Designing a minibinder for a Mumia monooxygenase

A helix-borne phenylalanine, surrounded by valines and leucines, marks this site on an antibiotic biosynthesis monooxygenase from Mumia. The starting 78-residue minibinder lays its helix against this patch and pairs its first strand with a target strand. All structures and changes in binding described here come from calculation, not experiment.

Target sequence: MVVRRCFAQVTLPLSVARVPLPDNGAARRSRARRSPMTINVVALFTVKEGEGPAFESAIATARPAMLAQEGCERYDLQRRVDDDAAYVLLEAYASGDALRQHGSSAEFTELVAAVTDLLAEPMEVLLLRPVGDQQG

Starting binder: DEKYYVTINFEPTDPAREIGVATLDFTRPDGTPVASMRVKVEGMPPDVSRLSKAELEALGRRVLERNRGFIQMLLAAQ

Predicted structure:
Amino acid sequence: MVVRRCFAQVTLPLSVARVPLPDNGAARRSRARRSPMTINVVALFTVKEGEGPAFESAIATARPAMLAQEGCERYDLQRRVDDDAAYVLLEAYASGDALRQHGSSAEFTELVAAVTDLLAEPMEVLLLRPVGDQQG
Amino acid sequence: DEKYYVTINFEPTDPAREIGVATLDFTRPDGTPVASMRVKVEGMPPDVSRLSKAELEALGRRVLERNRGFIQMLLAAQ
């Protein structure tokens, strides 16, 4: 196969923290495929001075398509009351599979491309499971 | 931790402003493709093909650090 994007290339090793979606090995054996579990996401953004409106517009434009993804149940941008440059995106996914489909989607990668230049700092993310029945 | 390799292809798009695009292709250690992501890169030298291996690695690590939250989202669900 001929690769057309050949201006320069590098390969690097990468380690990423594992996301434990089900209970330890017991849940993965036979039950995991039958019991989807909610994953909540808190994404933390700090936006460059003056770029707030562009950032808000990018999220608002993407949001209908995100909510249309199967299992995407929440996609709500919040601004911190004490810092106009700081935002929190509140997301919810019906299962680990829903989160995987979201993270692999064209909509997600297009949003990344639209917003990475607007950020003053790298985005931080928390992946969360409800404690008991406290979905919020 | 989960282990991956990332192959980063650098393509200048606005050389006068040192802007380009990086395509990040993630694979498992056995070579199985996992995911791909395209990101805008600032500070990309106009003649990126002349960078040394060490310079390319440094540029690549900066791209990974700049996008670490998005990468975590992309890979954590794999």

Each variant is compared with the parent sequence, meaning the best design so far. Edits are always in the binder, and target residues are labelled as such.

1. The edits F70N, Q72E and Q78H together decrease predicted affinity. On the binder helix, F70 fills a hydrophobic pocket that includes target F45, F108, V112 and M123, whereas the small, polar N70 only grazes target L127. Position 72 trades target V125 for V16, and the tail residue 78 stays peripheral. The emptied pocket is the likeliest cause, though it is not tested alone.

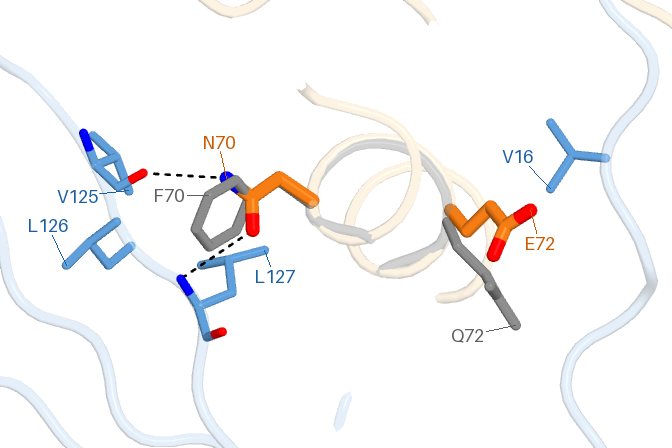
F70N and Q72E near target V16, V125 and L127, with old side chains in gray, new ones in orange and target residues in blue. Dashes in these pictures mark polar contacts in a single prediction; the discussion ignores those that don't recur across predictions.

2. R68N, also on the helix, is disfavored by the calculation. The long arginine side chain rests against target P122, while asparagine finds no lasting partner, probably for lack of reach.

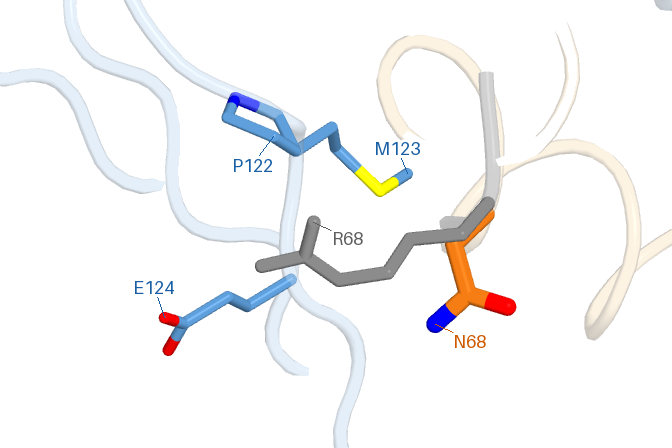
R68N beside target P122, M123 and E124.

3. With R66K, the binder is less likely to bind, by the model. Lysine forms a salt bridge with target D117 but gives up arginine's hydrogen bond to the backbone of target L119, and binder E42 loses its salt bridge to target K48. A new charge pair need not be a net gain.

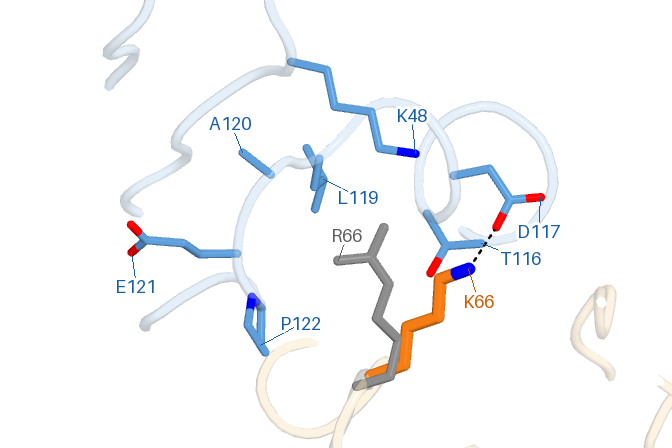
R66K near target K48, D117 and L119.

4. Y5P, in the first strand, is predicted to destabilize the complex. Tyrosine lies across target T11 and P13, while proline makes only glancing contact, and binder E2 loses its backbone hydrogen bond to target V16. Proline presumably both removes packing and distorts the paired strand.

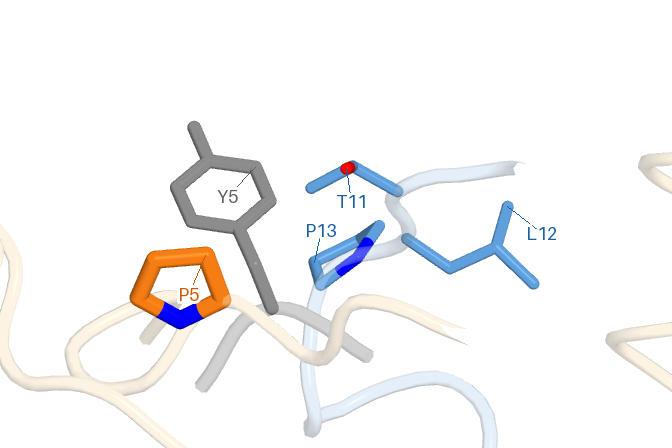
Y5P opposite target T11, L12 and P13.

5. Predicted affinity increases with the helix edit M73I, and this variant becomes the parent sequence. Both side chains touch target F108 and V125, and methionine also reaches target V41, so the contacts do not explain the gain. The less flexible isoleucine may pay a smaller price for burial.

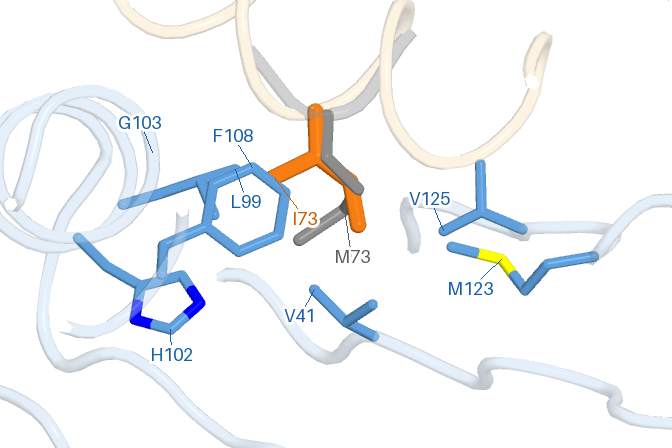
M73I among target V41, F108 and V125.

6. F10Y is predicted to be tolerated, with no clear change, and is not kept. Either ring, on the first strand, lies against target A8 and V10, and the backbone hydrogen bond to A8 persists. The added hydroxyl seems to contribute little.

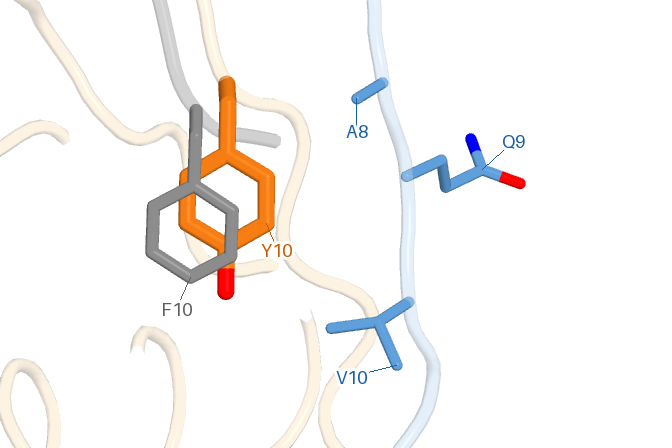
F10Y beside target A8, Q9 and V10.

7. Combining Y4I, I8F and I73L is predicted to be damaging. The strand pairing holds, but I4 loses tyrosine's contact with target V16, while F8 adds one with target L12. L73 keeps target F108 and V125 as partners. These contacts single out no one edit.

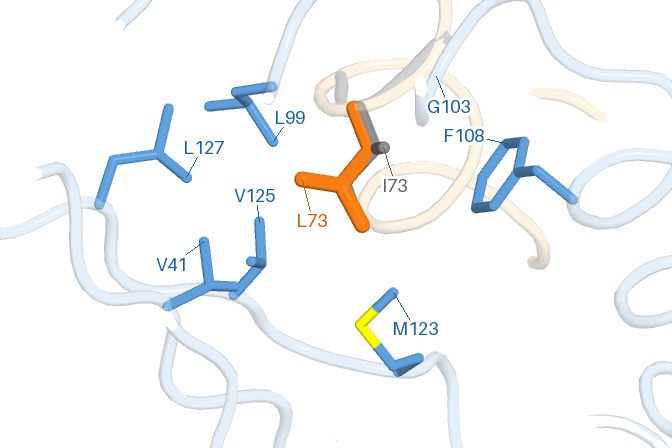
I73L among target V41, F108 and V125.

8. The calculation favors N9V, R66H and Q78N together, and all three are carried forward. Valine, a good strand former, settles against target F7, where asparagine had only brushed the target strand. H66 rests on target L119 and shifts its hydrogen bond to the backbone of target T116, while N78 remains marginal. Positions 9 and 66 are both plausible sources of the gain.

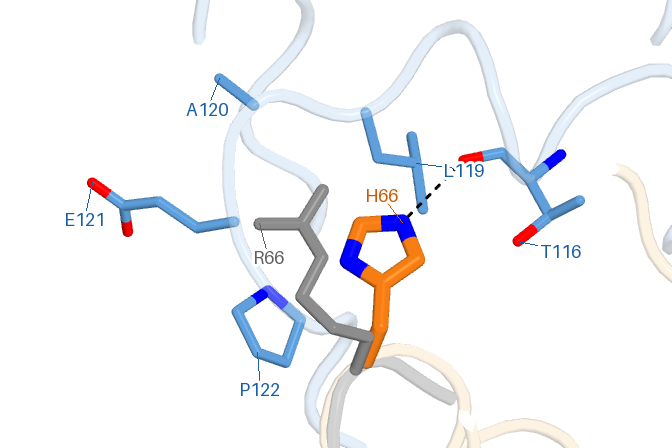
R66H near target T116 and L119.

9. V6L, K40T and L74H lower predicted affinity. L6 keeps its strand hydrogen bond but loses side-chain packing on target L12, and the uncharged T40, in the third strand, cannot retain the salt bridge to target D117. These losses may outweigh a new hydrogen bond from H74 to the backbone of target G103.

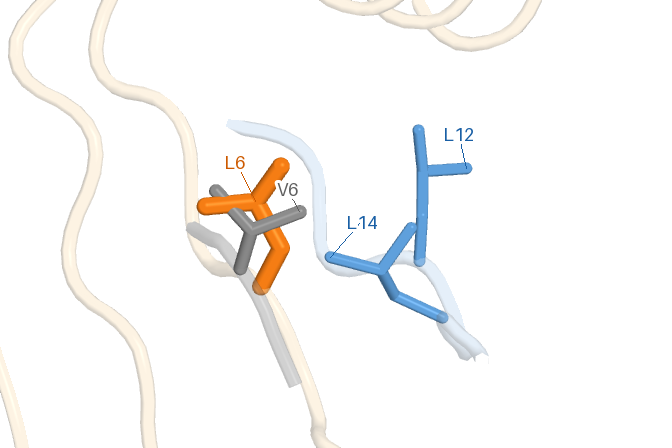
V6L beside target L12 and L14.

10. F10L leaves predicted affinity about the same, so the parent sequence stands. Leucine keeps the backbone bond to target A8 but loses contact with target V10, which binder I8 now touches. A ring appears dispensable here.

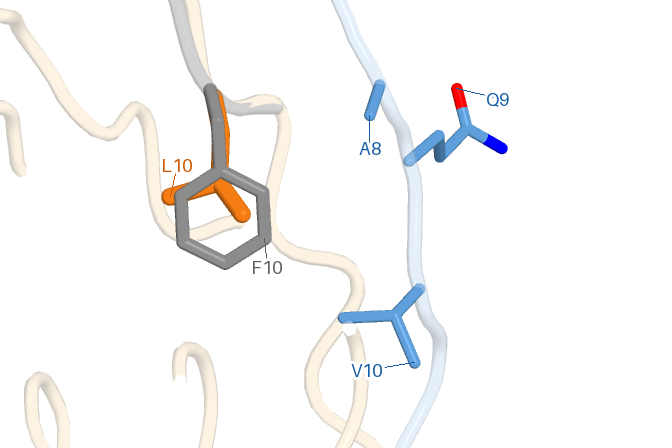
F10L beside target A8, Q9 and V10.

11. F10L with F70Q and I73Q is strongly disfavored by the calculation. Q70 retains only a faint contact with target M123 in place of the whole pocket, Q73 puts a polar amide against target F108 and V125, and the binder shifts position. Since F10L alone is neutral, the glutamines are the probable cause, as they suit a hydrophobic surface poorly.

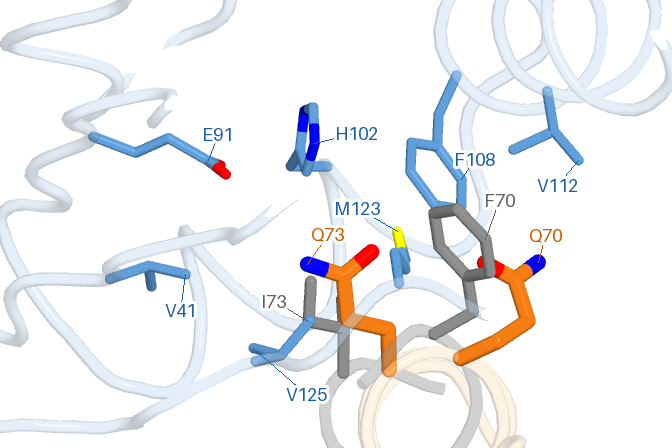
F70Q and I73Q near target F108, V112, M123 and V125.

12. Predicted affinity falls sharply with E42Y, F70R and I73M. R70 reaches target F108 and M123 but brings a charge to the pocket and leaves its other walls untouched. M73 exchanges target F108 and V125 for L99, and Y42, in the third strand, loses the salt bridge to target K48. All three may contribute.

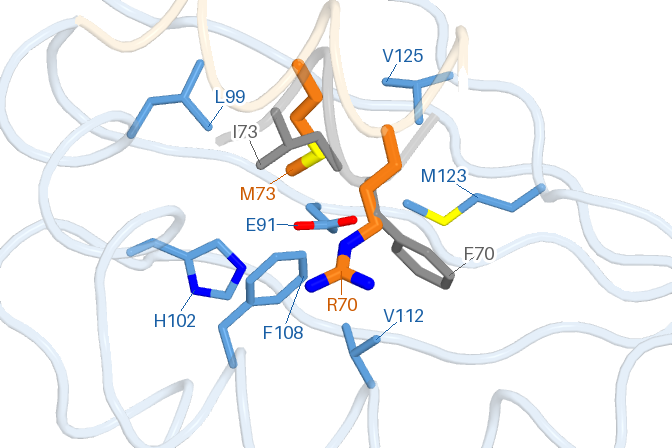
F70R and I73M near target L99, F108, M123 and V125.

13. S49F, H66R and N67Y are predicted to stabilize the complex, and they enter the parent sequence. In a binder loop, F49 covers target C6 and A8, which serine only skimmed. Y67 exchanges a hydrogen bond to target T116 for packing against both it and target V112, and the restored R66 forms a salt bridge with target D117. The two new rings plausibly help by burying more surface.

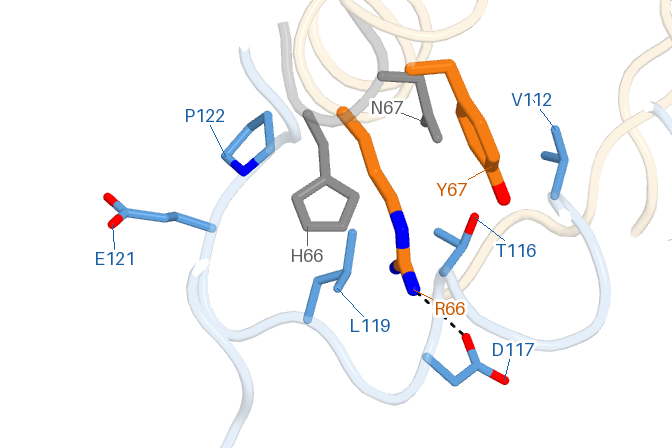
H66R and N67Y near target V112, T116 and D117.

14. E42D, F70W and N78E make binding more likely, by the model, and are retained. In this parent sequence F70 touches target F108, V112, L119 and M123. The larger W70 gives up L119, adds target F45, L111 and V115, and hydrogen-bonds to target T116. E78, where asparagine had no stable contact, engages target R18 and R100, while D42 remains near the like charge of target D117. A fuller pocket is an attractive explanation, but the tail may share the credit.

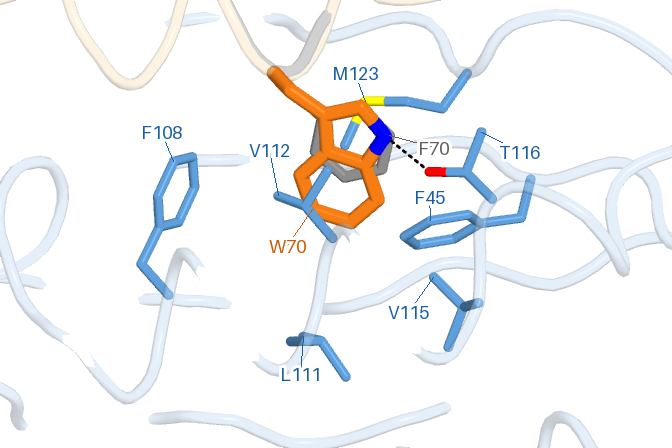
F70W among target F45, F108, L111, V112, V115, T116 and M123.

15. Y4F, F10L and W70L are predicted to be severely damaging. F4 keeps tyrosine's contacts, and L10 loses side-chain packing, a change tolerated earlier. L70 still touches target F108, V112 and M123 but loses target F45, L111, V115 and the hydrogen bond to T116. This suggests that the pocket needs size as well as hydrophobicity.

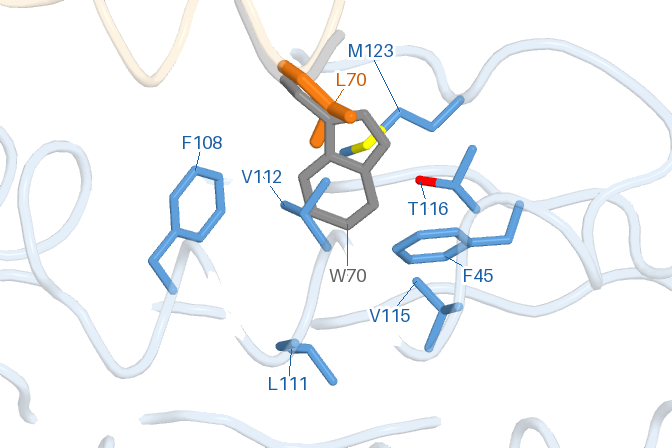
W70L among target F45, F108, L111, V112, V115, T116 and M123.

16. The calculation disfavors the first-strand edits K3A, Y5I and F10L. Position 3 has little contact before or after, and L10 again loses its packing. I5 only brushes target T11 and P13, which tyrosine covered. Isoleucine suits a strand, so this result, like that of Y5P, hints that the ring itself matters.

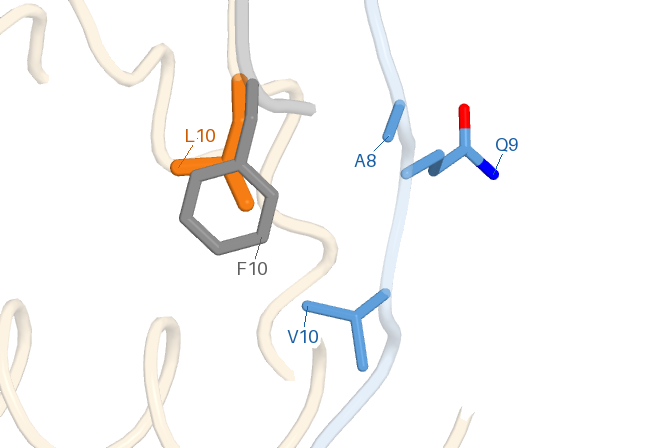
F10L beside target A8, Q9 and V10.

17. K3I, F49Y and G69W bring a large decrease in predicted affinity. I3 gains contact with target S15, and Y49 moves from target C6 to F7 and A8. W69 presses on target M123 and E124 where glycine only grazed the surface. Binder R68 loses target P122 and its salt bridge to E124, and W70 loses target L111. The added bulk at 69 may be prying its helix neighbors away.

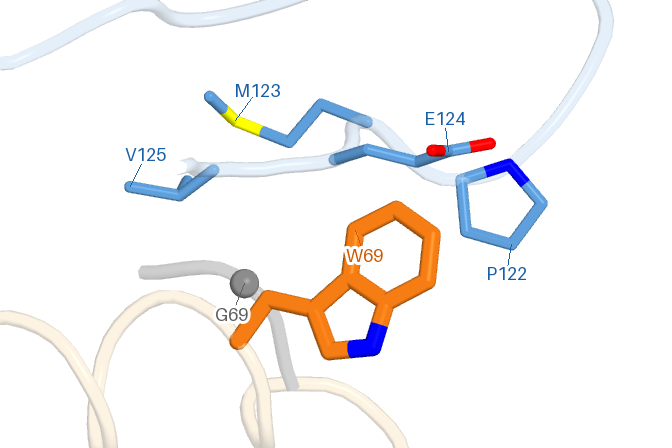
G69W against target P122, M123, E124 and V125.

The best design is variant 14, which the calculation favors by a wide margin over the start. It carries N9V, E42D, S49F, N67Y, F70W, M73I and Q78E.

Final binder: DEKYYVTIVFEPTDPAREIGVATLDFTRPDGTPVASMRVKVDGMPPDVFRLSKAELEALGRRVLERYRGWIQILLAAE

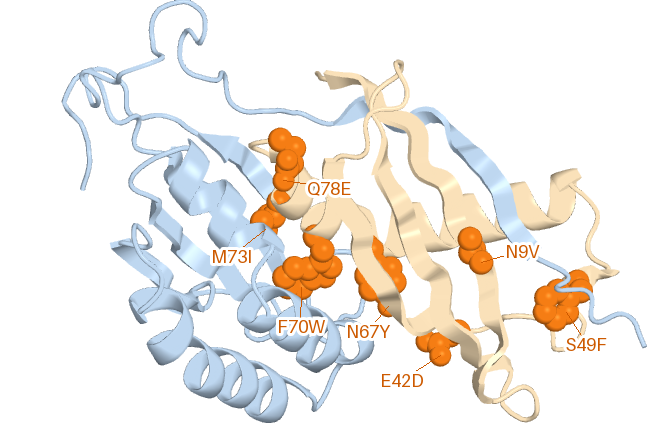
The final complex, with the target in pale blue, the binder in pale orange and side chains that differ from the start as orange spheres.

For this target, the predictions favor a paired strand and a well-packed helix. Binder positions 2, 4, 6, 8 and 10 make backbone hydrogen bonds to target V16, L14, L12, V10 and A8, with tyrosine preferred at position 5 and some freedom at 10. On the helix, the favored designs place a large aromatic at 70, tryptophan in the best, in the pocket around target F108, with isoleucine beside it at 73 and a long arginine at 68.

Supported only by grouped edits are valine at 9, aromatics at 49 and 67, positive charges at 40 and 66 near target D117, and glutamate at 78 near target R18 and R100. The calculations argue against proline in the paired strand and lysine at 66. With less certainty about individual edits, they also argue against smaller, polar or charged residues at 70, a polar residue at 73 and bulk at 69.